Target, a DUF3788 domain-containing protein: MSYERLLNKEQKPGEEQIVKTIGENAPLWLDMRTFIEAHYDFVPEVVFFTKKYGWTIRYRKSGKTLVYLFPEAGAFSILLVLGRKEAEKAEEIKSQLNSKVRSVFENTEQLHDGRWLWIRVLSKSDVESVKLLLQSKRKSIKV

Starting design, a 63-residue minibinder: SEMDRLLNYMDELGAPFDVNVPTLEKHLAVLEAAGSAKAKEEARLTRMLIDYAKQIDKQFDEQ

Predicted complex (target, then binder):
């Protein structure tokens, strides 16, 4: 199975289709969605990102983007954009990240005061590492 | 932040503009020829998008 994304711009996916596409790893997707919506007041939007990456759920509020989630067959990926100060905070906690997520963070070059992290989520450990990175980007709030 | 401005610019380019390196390079050339203050700011943002598109394409292609 390849991690095929939802690439048809003319077919905007619903949540049921997304969960079916992810399949057995849908609990990881729901865990991530639940965490984000419980800890942040960013609004999810289903948008078409590019022909290469397909449909995404973007969490955005007042012109600020927290994270993109990309449904895939068997998984999902995230795009997390860290500015310089956010990356400095992530540096302070990188020892708590699992080896895969830490490697992505360390091997992604800081360009133009930013770092764009693409991470495929395949395990609960991946989910927990992404939660730590989100908290480095934006302080959690109580809901 | 500068990254939020960039992501908002990318969103403004929109669906008819497939955000990929070749398309962004063509757009940059048009903006650089125009030379207005608006075109110069958009050119700056477009150059940044090109660099980040290359960065995430590498990450994606290596997975």
């Amino acid at each position: 199975m390849s991690y095929e994304r939802l690439l048809n711009k003319e077919q905007k996916p619903g949540e049921e289709q997304i969960v079916k596409t992810i399949g057995e790893n849908a609990p990881l997707w729901l865990d991530m969605r639940t965490f984000i919506e419980a800890h942040y007041d960013f609004v999810p939007e289903v948008v078409f990102f590019t022909k290469k990456y397909g449909w995404t759920i973007r969490y955005r509020k007042s012109g600020k983007t927290l994270v993109y989630l990309f449904p895939e067959a068997g998984a999902f990926s995230i795009l997390l954009v860290l500015g310089r100060k956010e990356a400095e905070k992530a540096e302070e906690i990188k020892s708590q990240l699992n080896s895969k997520v830490r490697s992505v963070f360390e091997n992604t070059e800081q360009l133009h005061d930013g770092r764009w992290l693409w991470i495929r989520v395949l395990s609960k450990s991946d989910v927990e590492s992404v939660k730590l990175l989100l908290q480095s980007k934006r302080k959690s709030i109580k809901v | 932040s500068e990254m939020d401005r960039l992501l908002n610019y990318m969103d403004e380019l929109g669906a008819p503009f497939d955000v990929n390196v070749p398309t962004l390079e063509k757009h940059l050339a048009v903006l650089e020829a125009a030379g207005s203050a608006k075109a110069k700011e958009e050119a700056r943002l477009t150059r940044m998008l090109i660099d980040y598109a290359k960065q995430i394409d590498k990450q994606f292609d290596e997975q």

The site lies mostly on the target's β-strands, where the nonpolar Phe49, Tyr53, Tyr68, Val81, Trp116 and Trp118 are accompanied by the basic Lys51, Lys52, Arg58, Arg60 and Lys64. The binder meets it mainly with helices 1 and 3 and the loop after helix 1. All structures and binding changes are computed from predicted interfaces, not measured. Each round modifies the parent, the best design so far.

## Round 1: D4T, N8Q

In helix 1, Asp4 touches target Lys64 and hydrogen-bonds to the Thr65 backbone, while Asn8 bonds to target Arg60 and the Gly63 backbone. Substituting both is computed to be unfavorable, and the parent stays. Thr4 only grazes Lys64 and Gln8 finds no lasting partner, so the lost hydrogen bonds are a likely cause.

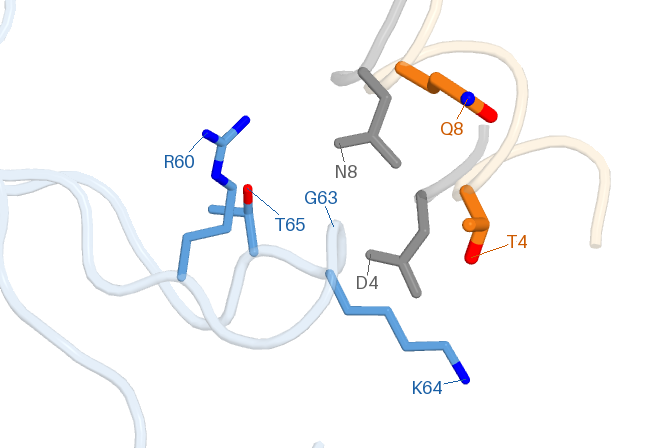
D4T and N8Q near target Arg60, Gly63, Lys64 and Thr65, with old side chains gray, new ones orange and target residues blue. Throughout, dashed lines are the polar contacts of just the one model drawn; the description keeps to bonds found in a majority of the models.

## Round 2: D11A, D61Y

Binder Asp11 (helix 1) forms salt bridges with target Arg58 and Arg60, as Asp61 (helix 3) does with target Lys52. The variant is less likely to bind, by the model, and is dropped. Ala11 and Tyr61 merely brush Arg58 and Lys52, respectively, suggesting that at least one of the charges matters.

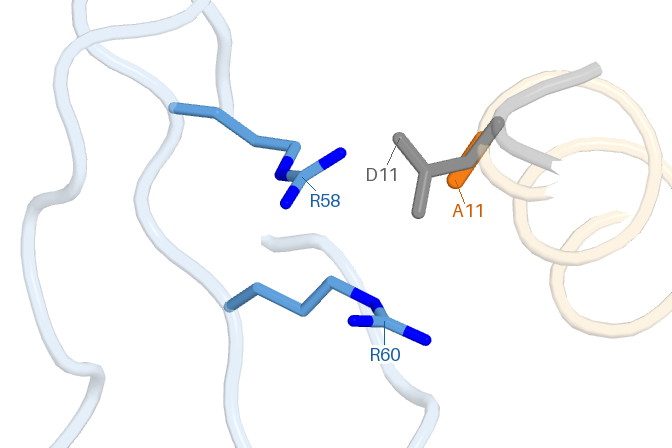
D11A beside target Arg58 and Arg60.

## Round 3: D18E, F60L

The binder's loop residue Asp18 hydrogen-bonds to the target Lys51 backbone, and Phe60 (helix 3) lies against target Arg5, Lys52, Tyr53 and Trp118. The pair is computed to be neutral and is not kept. Glu18 touches Lys51 without the bond, and Leu60 retains only the two aromatic partners. New backbone bonds from binder Gln63 to target Trp118 and Arg120 may compensate.

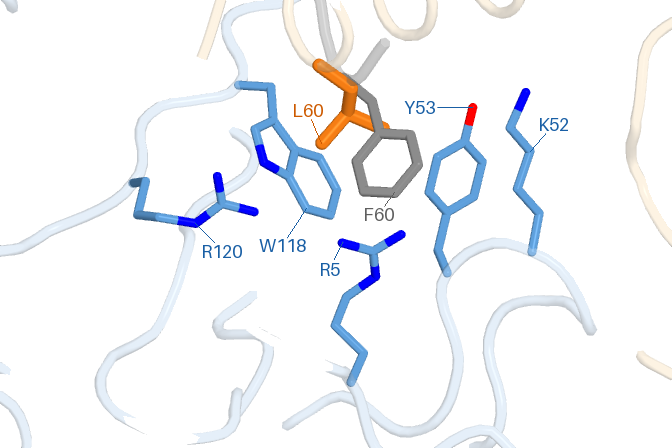
F60L among target Arg5, Lys52, Tyr53 and Trp118.

## Round 4: G14M, F60W

Gly14 in helix 1 has no stable contact, whereas Phe60 sits by target Arg5, Lys52, Tyr53 and Trp118. Together the substitutions are computed to be favorable, and both enter the parent. Met14 reaches target Phe49, Trp60 keeps its partners except Lys52, and binder Asp11 gains a hydrogen bond to target Tyr68. Covering Phe49 plausibly helps, though neither substitution is tested alone.

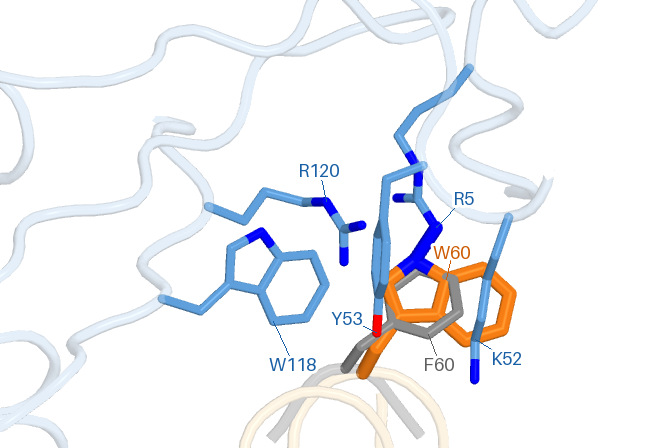
F60W among target Arg5, Lys52, Tyr53 and Trp118.

## Round 5: M3F, D51E

Met3 (helix 1) rests on target Val81 and Gly114, and Asp51 (helix 3) hydrogen-bonds to target His112. By the model, this variant is far less likely to bind, and it is discarded. Glu51 preserves the His112 contacts, but Phe3 loses Gly114. A rigid ring may fit less well than flexible methionine, although the contacts hardly explain so large a penalty.

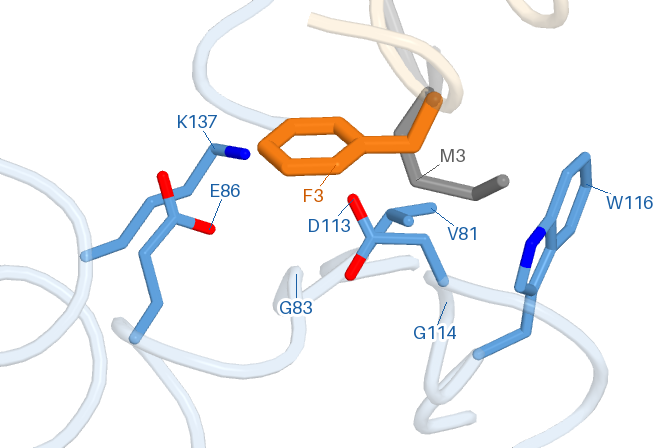
M3F near target Val81, Gly114 and Trp116.

## Round 6: D4G, L6Y

In the current parent's helix 1, Asp4 forms a salt bridge with target Lys64, and Leu6 touches target Trp116. The pair is computed to be strongly unfavorable and is rejected. The model cannot place this variant reliably, so its contacts are unknown. Glycine removes a charge and may loosen the helix, while tyrosine may crowd Trp116.

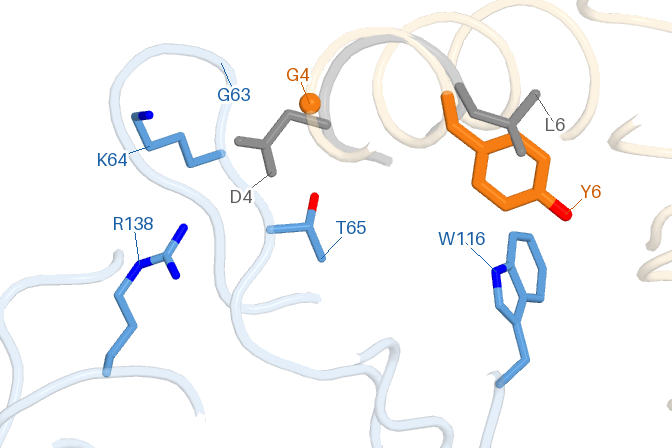
D4G and L6Y overlaid on the parent's pose, near target Lys64 and Trp116.

## Round 7: M10I, L49F

Met10 (helix 1) spans target Phe49 and Trp116, while Leu49 (helix 3) just reaches that tryptophan. With both replaced, binding is much less likely by the model, so the parent stands. Both new side chains contact Trp116, but Ile10 loses target Phe49 and binder Asp18 loses its hydrogen bond. The shorter reach of branched isoleucine may contribute.

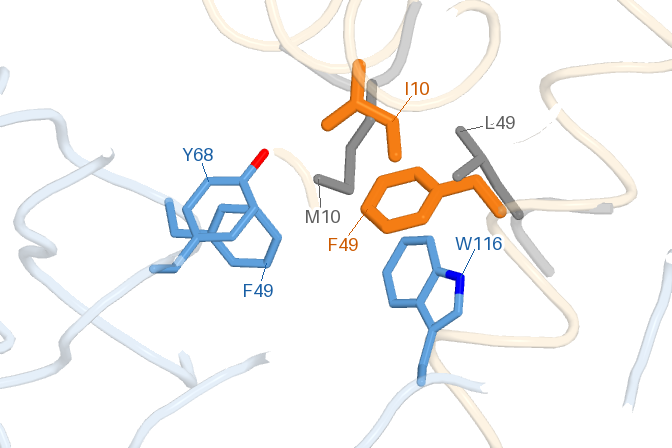
M10I and L49F with target Phe49, Tyr68 and Trp116.

## Round 8: D18S

Binder Asp18 leans on target Lys51 and bonds to its backbone. This single substitution is computed to be highly unfavorable and is not retained. Ser18 keeps the contact but not the bond. Because Glu18 also loses that bond in round 3 without a net cost, the missing negative charge near Lys51 may be the better explanation.

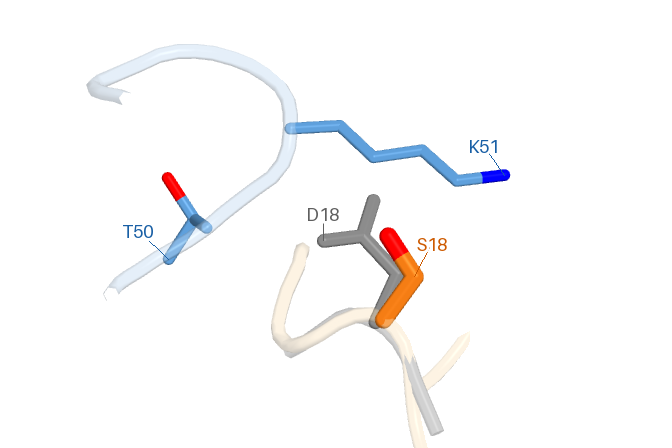
D18S beside target Thr50 and Lys51.

## Round 9: I56T

Ile56 in helix 3 nestles among target Tyr53, Trp116 and Trp118. The variant is about as likely to bind, by the model, and the parent is unchanged. Thr56 gives up Trp116 but hydrogen-bonds to Trp118, perhaps an even trade of packing for polar contact.

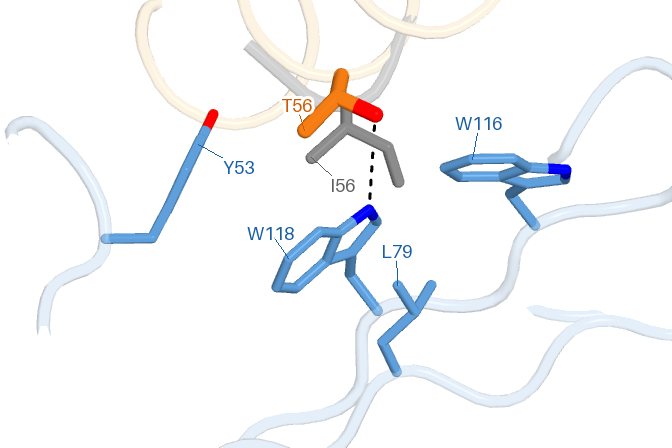
I56T among target Tyr53, Leu79, Trp116 and Trp118.

## Round 10: D4L, D18E

Binder Asp4 pairs with target Lys64, and binder Asp18 bonds to the target Lys51 backbone. Replacing both is computed to be very unfavorable, and neither change is kept. Leu4 touches Lys64 without a salt bridge, while Glu18 retains the bond and adds target Thr50. Since D18E is tolerated in round 3, the lost charge at position 4 is the likelier, though unproven, cause.

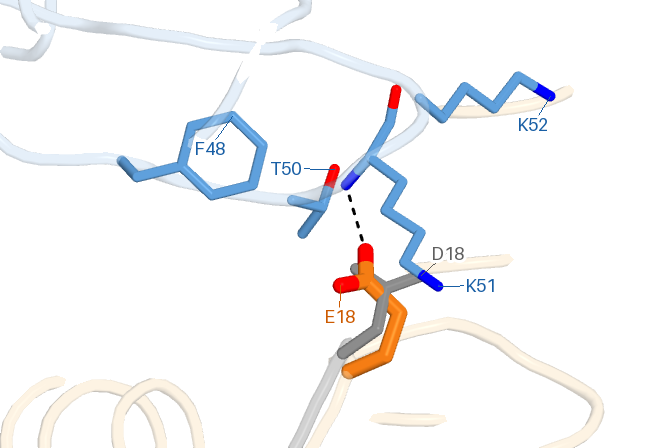
D18E near target Thr50, Lys51 and Lys52.

## Round 11: Q59Y

Gln59 in helix 3 lightly contacts target Val104, Thr108, Trp116 and Trp118. The model finds essentially no change, and glutamine stays. Tyr59 makes no persistent contact, suggesting that the ring finds nothing to grip here.

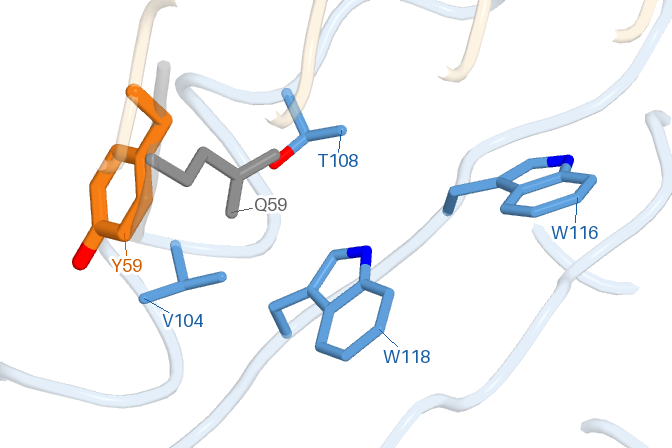
Q59Y near target Val104, Thr108, Trp116 and Trp118.

## Round 12: D18N, D61Q

Amides replace two binder acids: Asp18, bonded to the target Lys51 backbone, and Asp61, paired with target Lys52. The result is far less likely to bind, by the model, and is set aside. Asn18 loses the hydrogen bond and Gln61 disengages. This fits a preference for negative charge near these lysines, without separating the two effects.

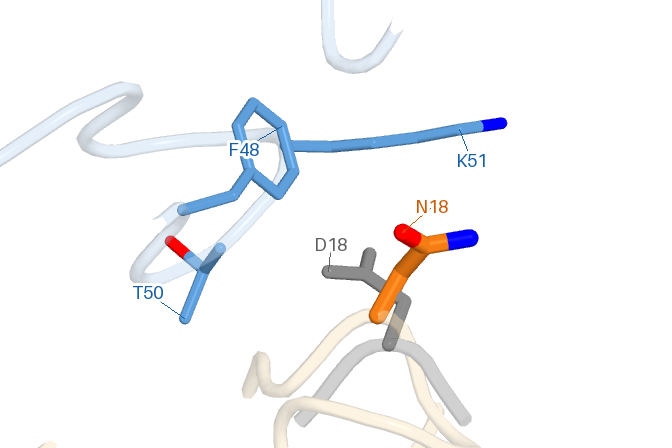
D18N beside target Phe48, Thr50 and Lys51.

## Round 13: D11E

Binder Asp11 bridges target Arg58 and Arg60 and hydrogen-bonds to target Tyr68. Lengthening it is computed to be favorable, and D11E joins the parent. Glu11 keeps these interactions, and both it and binder Leu7 now press against Tyr68. The extra methylene probably improves packing while preserving the charge.

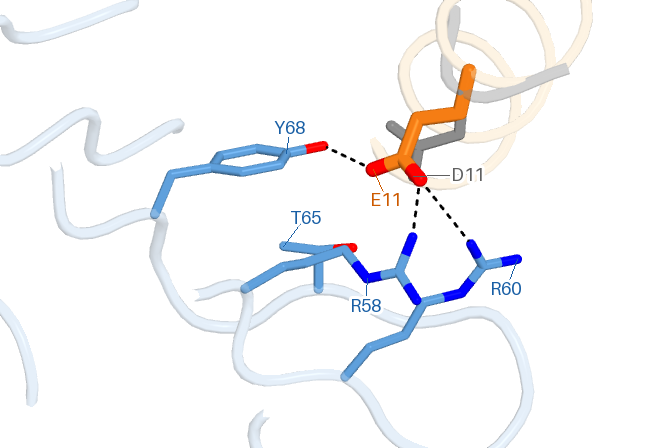
D11E with target Arg58, Arg60 and Tyr68.

## Round 14: Q59N, W60F

In this parent's helix 3, Gln59 bonds to the backbone of target Trp116 and Trp118, and Trp60 contacts target Arg5, Tyr53 and Trp118. By the model, the variant is more likely to bind, and it becomes the parent. Asn59 bonds instead to target Thr108, Phe60 regains target Lys52, and binder Leu49 settles against Trp116. The smaller side chains may seat the helix better, but their separate contributions are unknown.

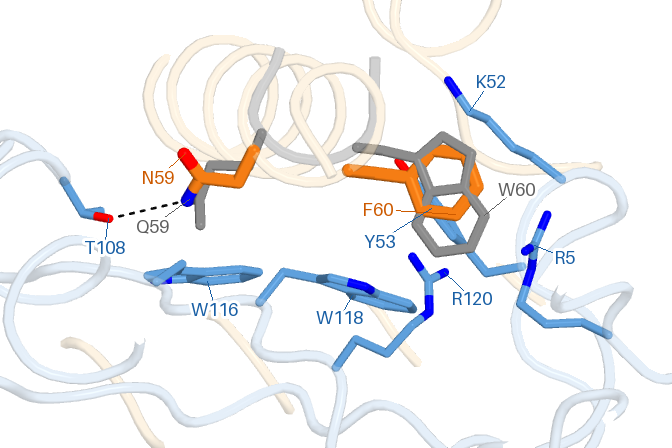
Q59N and W60F near target Lys52, Tyr53, Thr108 and Trp118.

## Round 15: I56V, E62K

In helix 3, Ile56 now touches target Tyr53, Leu79, Trp116 and Trp118, while Glu62 has no regular partner. The computed effect is neutral, leaving the parent in place. Val56 loses only Leu79 and Lys62 remains unengaged, so keeping the aromatic contacts may suffice.

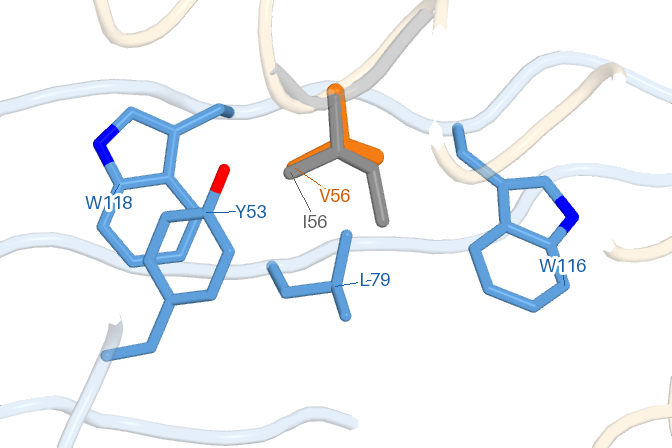
I56V among target Tyr53, Leu79, Trp116 and Trp118.

## Round 16: V19Q

Val19, in the binder's loop, only skims target Thr50. Glutamine here is computed to be strongly unfavorable and is rejected. Its faint contacts with target Phe49 and Thr50 do not explain this; valine may instead support the loop that positions binder Asp18.

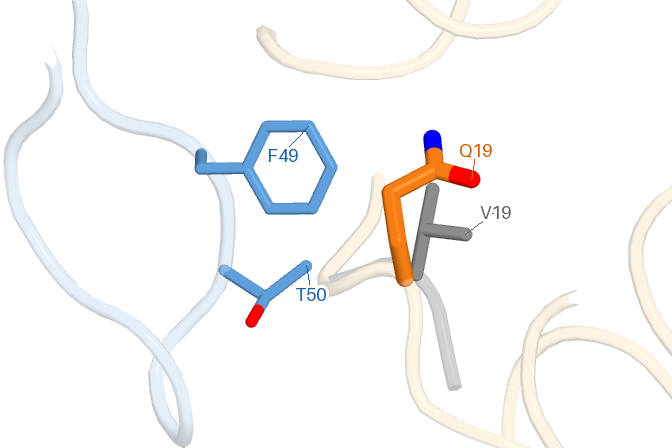
V19Q beside target Phe49 and Thr50.

## Resulting design

The best design carries D11E, G14M and Q59N, with position 60 restored to phenylalanine. By the model, it is far more likely to bind than the starting design.

Its sequence: SEMDRLLNYMEELMAPFDVNVPTLEKHLAVLEAAGSAKAKEEARLTRMLIDYAKQIDKNFDEQ

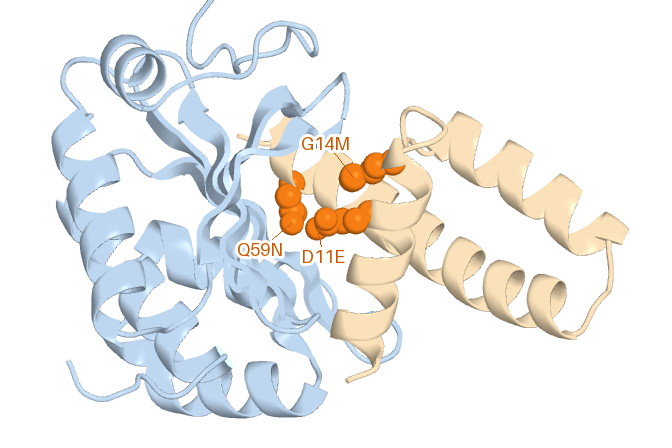
The final complex, with the target pale blue, the binder pale orange and the D11E, G14M and Q59N side chains as orange spheres.

The predictions favor a nonpolar center bordered by acids. Flexible methionines at binder positions 3, 10 and 14 collectively cover target Val81, Trp116 and Phe49, while binder Ile56 and Phe60 meet target Tyr53 and Trp118. Position 56 tolerates valine or threonine, and the preferred pairing at 59 and 60 is a short amide with phenylalanine. Binder Leu7, Tyr52, Gln55 and Asp57 also contact the target but remain untested.

Around that center, the model favors glutamate at 11 for target Arg58 and Arg60, and acids at 4, 18 and 61 for target Lys64, Lys51 and Lys52, respectively. It disfavors neutral replacements for these acids, most clearly at 18, and glutamine in place of binder Val19. On evidence from paired substitutions only, a ring at 3 and β-branching at 10 are also best avoided.